Student: The target is a peptidase M10 metallopeptidase domain-containing protein from Micrococcaceae, possibly just one domain of it.

Target: MHYVVRPDNAPAGSEGLIQEAVAEVSAATGLQFVDDGITTEAPSEERDLYQPELYGKTWVPVLVTWSSVAEVPGLAGDVAGLGGSDYAQTPGHPLVYVGGQVQLDALDAADTLLHPGGRAYLKAIIMHEIAHVVGLDHVDDPDELLFEENVGSISFGEGDRAGLALLGTGPCVPEL

Starting minibinder, 73 residues: RSFDALLRRQLRTLRAMGGDSEEWRAVIRILEEEIASGKERSEAEERAVMRRIFEAAGDPMPPGFPPNNWHPV

Here is the predicted structure of the unmutated complex.
Amino acid sequence: MHYVVRPDNAPAGSEGLIQEAVAEVSAATGLQFVDDGITTEAPSEERDLYQPELYGKTWVPVLVTWSSVAEVPGLAGDVAGLGGSDYAQTPGHPLVYVGGQVQLDALDAADTLLHPGGRAYLKAIIMHEIAHVVGLDHVDDPDELLFEENVGSISFGEGDRAGLALLGTGPCVPEL
Amino acid sequence: RSFDALLRRQLRTLRAMGGDSEEWRAVIRILEEEIASGKERSEAEERAVMRRIFEAAGDPMPPGFPPNNWHPV
């Protein structure tokens, strides 16, 4: 699964934290993640899944941003981050899992980083949002990280659905 | 996210990719018709539109499609 980071608004002390969180999700799930580096793409609810001028003739990578309420109104209130997945369908091809977006509240993260244990807490938030991108649901247990409970039970469905999810994010997606 | 926005995004994607098979044209026609109708839809009606699109494309629709896309912390 390819991902990119827009670094604008990154809070002090967050250097490498997204990559650390991705590495922990990768270790827990067995999913391969590829760091494609920095992007200029802004977060958007209307994000196009095919952007050849930014990423070439391929499906877009997962977009991770440090954002504000001004850019992402859904970050208002007590929302530390948002994560979601996307799917693309093209005629004559299997359903493709295209990844998604992780939108982190930069100001909330800056405040979190000022407290003891704040970096570990913020990493857990990022891991949680990445888990939603790979199709894991939120659980109602406040003491539980989503991926920890679902590591042994991560299911992209059975047969074709699981294969489609992996193919859309992995090495089997052909050039467009 | 509105269903209309999803249809419009899919149409933009297919046009940008430039496919031209019979299946490709059939899916584009369905998208154009449903966007032009401007009608509001129940969840069941949305799934019926998606089923038509998958059938025209020659692909089975996965159970429970589309998935929930956004989860706040």
């Amino acid at each position: 699964m390819h991902y990119v980071v827009r670094p604008d608004n990154a809070p002090a002390g967050s250097e490498g934290l997204i990559q650390e969180a991705v590495a922990e999700v990768s270790a827990a799930t067995g999913l391969q993640f590829v760091d494609d580096g920095i992007t200029t793409e802004a977060p958007s609810e209307e994000r196009d899944l095919y952007q050849p001028e930014l990423y070439g003739k391929t499906w877009v990578p997962v977009l991770v941003t440090w954002s504000s309420v001004a850019e992402v109104p859904g970050l208002a209130g007590d929302v530390a981050g948002l994560g979601g997945s996307d799917y693309a369908q093209t005629p004559g091809h299997p359903l493709v899992y295209v990844g998604g977006q992780v939108q982190l509240d930069a100001l909330d993260a800056a405040d979190t980083l000022l407290h003891p244990g704040g970096r570990a807490y913020l990493k857990a938030i990022i891991m949680h949002e990445i888990a939603h991108v790979v199709g894991l649901d939120h659980v109602d247990d406040p003491d539980e990280l989503l991926f920890e409970e679902n590591v042994g039970s991560i299911s992209f469905g059975e047969g074709d659905r699981a294969g489609l999810a992996l193919l859309g994010t992995g090495p089997c997606v052909p050039e467009l | 996210r509105s269903f209309d926005a999803l249809l419009r995004r899919q149409l933009r994607t297919l046009r940008a990719m430039g496919g031209d098979s019979e299946e490709w044209r059939a899916v584009i026609r369905i998208l154009e018709e449903e966007i032009a109708s401007g009608k509001e839809r129940s969840e069941a009606e949305e799934r019926a539109v998606m089923r038509r699109i998958f059938e025209a494309a020659g692909d089975p629709m996965p159970p429970g499609f589309p998935p929930n896309n956004w989860h706040p912390v």

How does the binder sit?

Tutor: Its first helix lies along the target's E45–Y50 loop, while its second and third meet the loop around target P91. Its tail forms a strand that pairs with target G81 and G83. Every structure and outcome here comes from prediction, not from lab measurement.

Student: Binder A57, in the third helix, rests on target P91 and makes a backbone hydrogen bond with G92. Does A57V hurt binding?

Tutor: No, predicted binding is essentially unchanged. Valine still touches P91 but loses the hydrogen bond, so its extra bulk seems to buy nothing. The starting design remains the parent sequence.

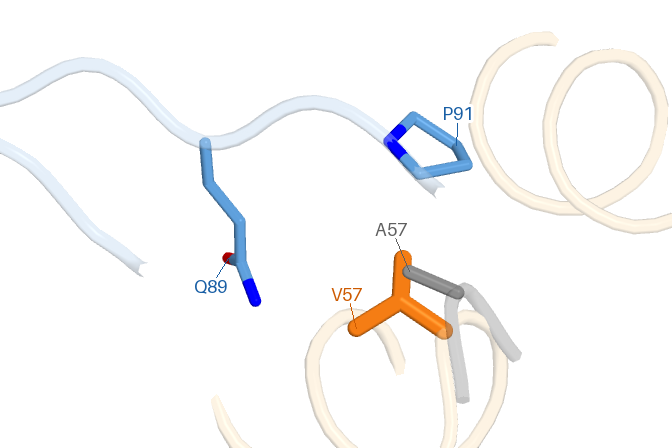
A57V beside target Q89 and P91, with the old side chain gray, the new one orange and target residues blue. Only one of the repeated predictions is pictured each time, with dashes for its possible hydrogen bonds; the text goes by what most predictions agree on, which may be fewer bonds.

Student: Binder R9, in the first helix, touches target D48 and L49 and forms a salt bridge with D86. Does R9Q leave binding better or worse?

Tutor: Better, in the model. Glutamine hydrogen-bonds to target D86 and the R47 backbone and lies against E46 and L49. The shorter side chain, which can both donate and accept hydrogen bonds, probably lets the helix settle along this loop, since binder A5, L6 and R8 also gain contacts. This becomes the parent sequence.

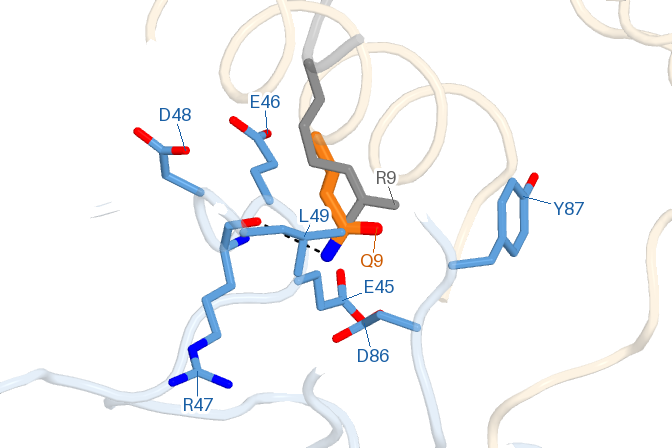
R9Q among target E46, R47, L49 and D86.

Student: Binder R1 now hydrogen-bonds to the target's E45 backbone and pairs with D86, which Q9 also binds. Give me a call on R1D+Q9E: keep, cut or indifferent?

Tutor: Cut; predicted binding is far worse, and no reliable pose emerges. Two new acids facing an acidic patch probably meet repulsion, though their effects cannot be separated.

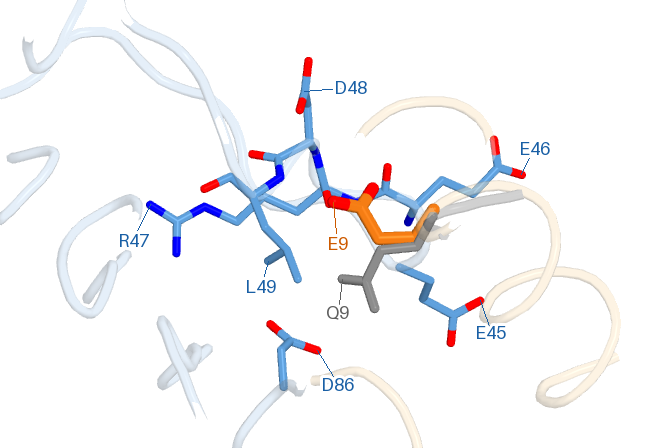
Q9E overlaid on the parent's pose, near target E46, R47 and D86.

Student: In the first helix, L6 rests on target Y87, and R12 only grazes E46 and D48. Is the L6F+R12Y design a better binder?

Tutor: No, it is predicted to be much poorer, with no dependable placement. Either ring might crowd the interface, or the lost positive charge might matter.

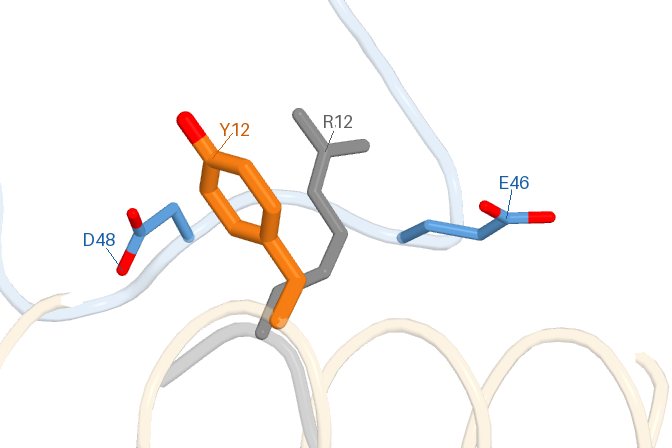
R12Y overlaid on the parent's pose, near target E46 and D48.

Student: In the binder's loop, D59 hydrogen-bonds to target Q89 and the G92 and H93 backbone, while P66 brushes Y87. Is binding gained or reduced with D59G+P66A?

Tutor: Neither; the prediction is about level. Neither new residue holds a steady target contact, so the aspartate's bonds look dispensable in this pairing. The parent sequence stays.

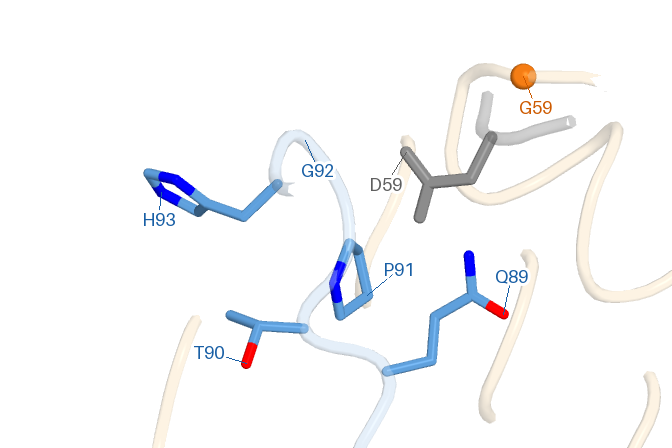
D59G near target Q89, G92 and H93.

Student: In the second helix, E23 touches target P91, and R29 has no lasting target contact. Does E23L+R29A reduce affinity?

Tutor: No, predicted affinity increases. Leucine sits on P91, binder L14 and V27 join it there, and A29 stays out of contact. A nonpolar side chain plausibly suits the proline ring better than a charged one, although R29A may also contribute. Both edits enter the parent sequence.

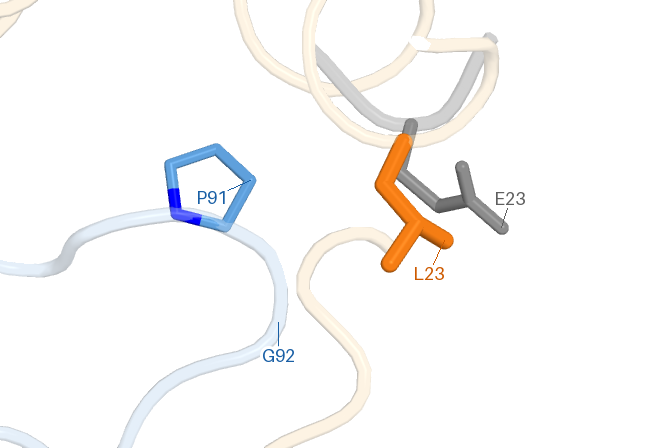
E23L beside target P91 and G92.

Student: Binder D59 now touches target P94 and hydrogen-bonds to Q89 and the L95 backbone. Does D59N hurt binding?

Tutor: Yes, the model says it does. Asparagine trades those contacts for a bond to the target's H93 backbone. Replacing an acceptor oxygen with a donor group may upset the arrangement. Yet glycine was tolerated alongside P66A in the earlier parent, so lost bonds do not fully explain this.

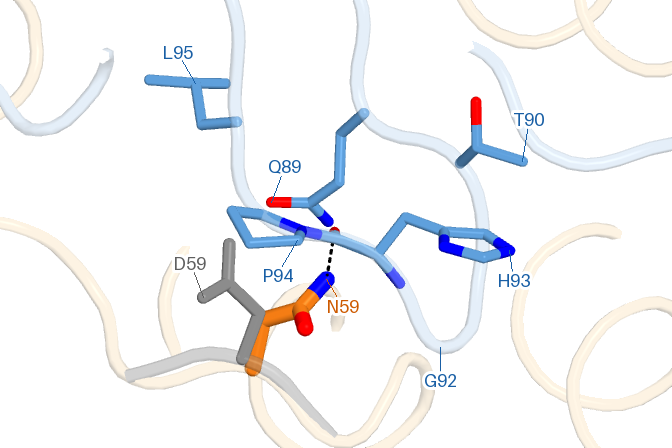
D59N near target Q89, H93, P94 and L95.

Student: Binder R1 holds target E45 and D86, and M50, in the third helix, lies against Y87. Is binding better or worse with R1E+M50S?

Tutor: Far worse, as predicted by the model. Glutamate hardly reaches target E45, and serine loses Y87. Charge repulsion and lost nonpolar packing could each be responsible.

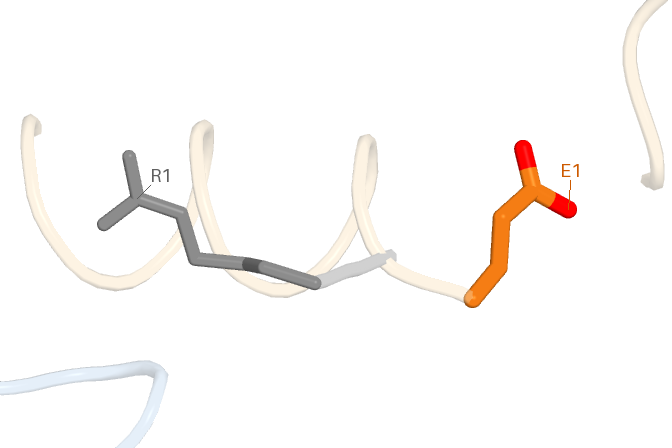
R1E with the old binder overlaid on the new pose, and no target residue close enough to draw.

Student: Binder A5, early in the first helix, touches target E45. Keep, cut or indifferent on A5Y?

Tutor: Cut; computed binding drops sharply. Tyrosine contacts target E45 and E46 and bonds to the E45 backbone, but binder R8 and Q9 lose E46, and Q9 loses its bond to D86. The large ring probably shifts the helix.

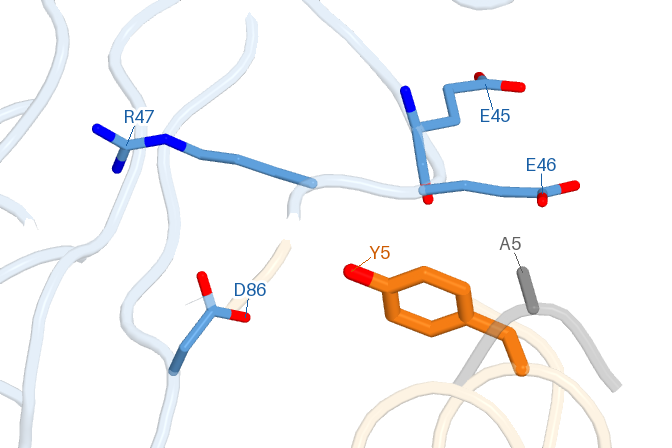
A5Y beside target E45, E46, R47 and D86.

Student: In this parent, binder R12 makes a salt bridge and a backbone hydrogen bond with target E46 and touches D48. Does R12Y alone make a better binder?

Tutor: No, a far poorer one in the prediction, without a trustworthy pose. Tyrosine lacks arginine's charge and flexibility, which likely suit these acids. This edit could therefore account for the L6F+R12Y result, leaving L6F unjudged.

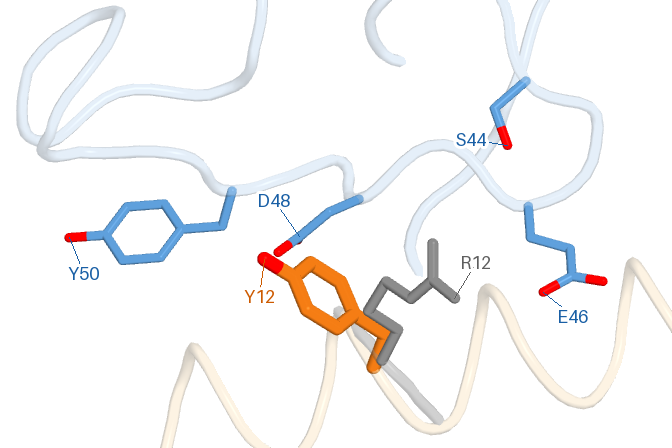
R12Y overlaid on the parent's pose, near target E46, D48 and Y50.

Student: W24, in the second helix, covers target T90 and P91, and the binder's loop residue F65 lies on Y87 and L95. Is binding gained or reduced with W24V+F65W?

Tutor: Greatly reduced, according to the model. Valine keeps only P91, while the new tryptophan keeps both partners. Less coverage at 24 or crowding at 65 might be the cause, but the contacts change little for so large a drop.

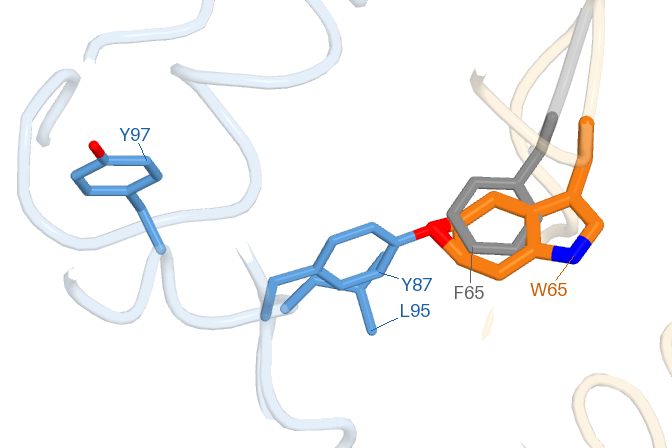
F65W beside target Y87, L95 and Y97.

Student: Besides binder W24 on that loop, there is V73 at the strand's end, pairing with the target's A80 and G81 backbone and touching I125 and E129. Does W24T+V73I reduce affinity?

Tutor: Yes, predicted affinity decreases. Isoleucine keeps those contacts and adds target H128 and N150, while threonine scarcely meets P91. Both designs that shrink W24 lose ground, suggesting its broad ring matters, though neither isolates it.

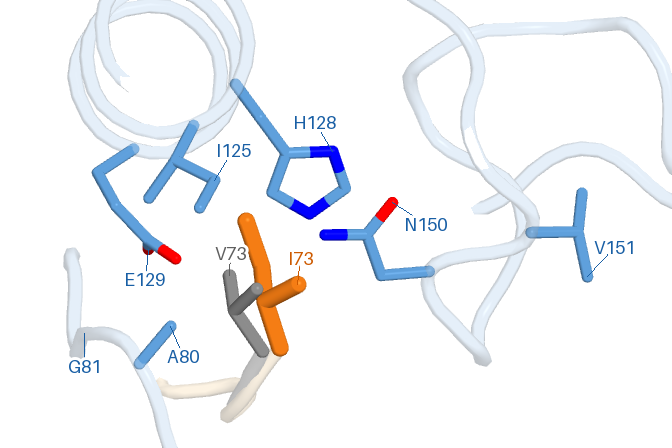
V73I among target A80, G81, I125, H128, E129 and N150.

Student: A16, in the first helix, skims target D48 and Y50, and F54, in the third, packs against Q89 and L95. Does A16N+F54S hurt binding?

Tutor: Yes, predicted binding weakens. Asparagine hydrogen-bonds to target D48 and the Y50 backbone, and serine to Q89, but its contact with L95 is gone. The new bonds may not repay the lost aromatic packing, or position 16 may resist a larger residue.

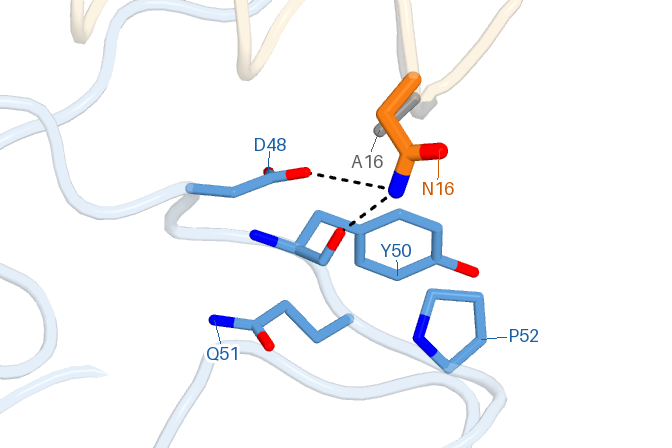
A16N near target D48 and Y50.

Student: Back to binder A5, against target E45. Does A5I leave binding better or worse?

Tutor: Much worse, the model suggests. Isoleucine touches both E45 and E46, as tyrosine did. Since both larger residues fare badly despite added contacts, this spot probably needs a small side chain.

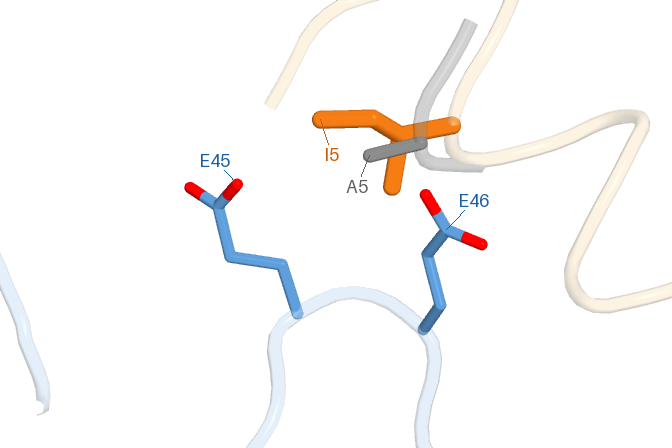
A5I beside target E45 and E46.

Student: And your call on A16I, where the binder's alanine lightly touches target D48 and Y50?

Tutor: Cut; predicted binding falls steeply, and the model cannot place the binder with confidence. A branched, nonpolar side chain may fit poorly beside D48. Together with the asparagine design, this hints that there is little room.

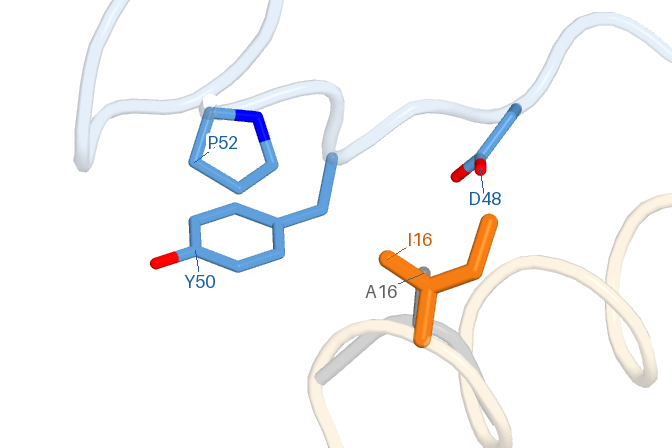
A16I overlaid on the parent's pose, near target D48, Y50 and P52.

Student: Binder R1 engages target E45 and D86, while P72, in the strand, grazes V79, G81, L82 and E129. Is R1M+P72E a better binder?

Tutor: No, it is predicted to be far poorer. Methionine touches E45 without the hydrogen bond or the salt bridge to D86, and glutamate rests on the nonpolar V79. Every design replacing R1 does much worse, which suggests its charge matters, but each carries a second edit.

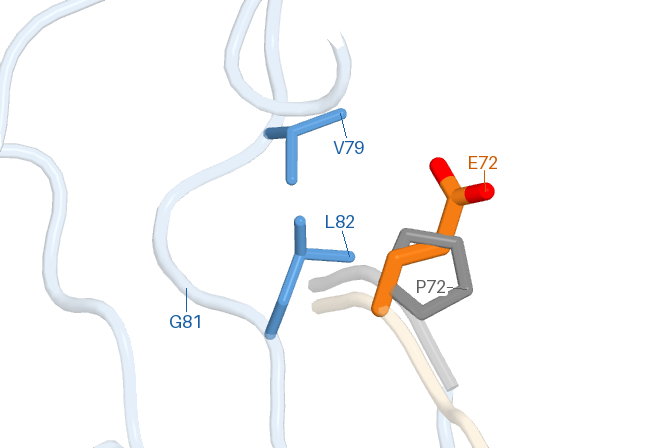
P72E near target V79, G81 and L82.

Student: H71, in the binder's strand, makes a backbone hydrogen bond with target G83 and leans on H132. Is binding gained or reduced with H71N?

Tutor: Reduced, in the prediction. Asparagine only brushes those residues, and neighboring binder W70 loses target L82. The histidine ring probably helps hold the strand in place.

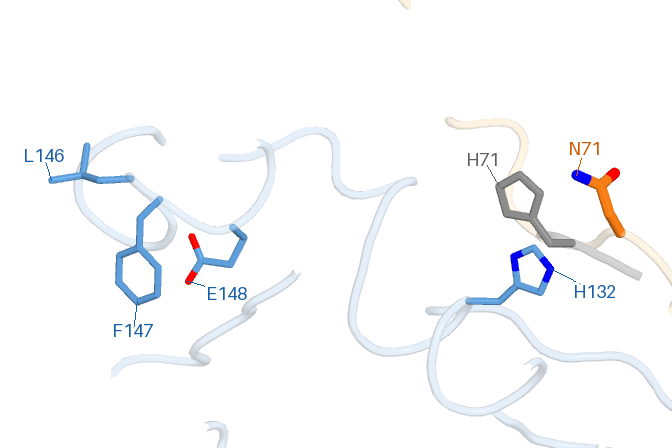
H71N near target H132, L146, F147 and E148.

Student: Which design is best overall?

Tutor: The one carrying R9Q+E23L+R29A. It is predicted to bind far better than the start, with a confidently modelled interface.

Final sequence: RSFDALLRQQLRTLRAMGGDSELWRAVIAILEEEIASGKERSEAEERAVMRRIFEAAGDPMPPGFPPNNWHPV

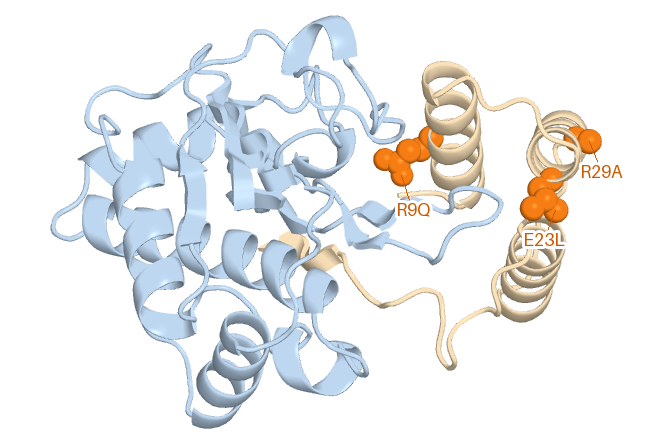
The final complex, with the target pale blue, the binder pale orange and side chains that differ from the start as orange spheres.

Student: So what does this target want from a binder?

Tutor: Along the target's acidic E45–D48 stretch and D86, the predictions favor glutamine at binder position 9, arginine at 12 and probably at 1, and small alanines at 5 and 16. Around target P91 they favor a nonpolar cluster of L14, L23, W24 and V27, with binder M50, F54 and F65 covering target Y87 and L95. That evidence is less direct, because it comes from paired edits. Aspartate is preferred to asparagine at 59, and histidine to asparagine at 71, in the strand that pairs with the target's backbone.

The predictions argue against acids facing the acidic patch, bulk at 5 or 16, tyrosine at 12 and, more tentatively, shrinking the large nonpolar side chains. Added contacts alone are a poor guide, since several designs gain them and still lose predicted binding.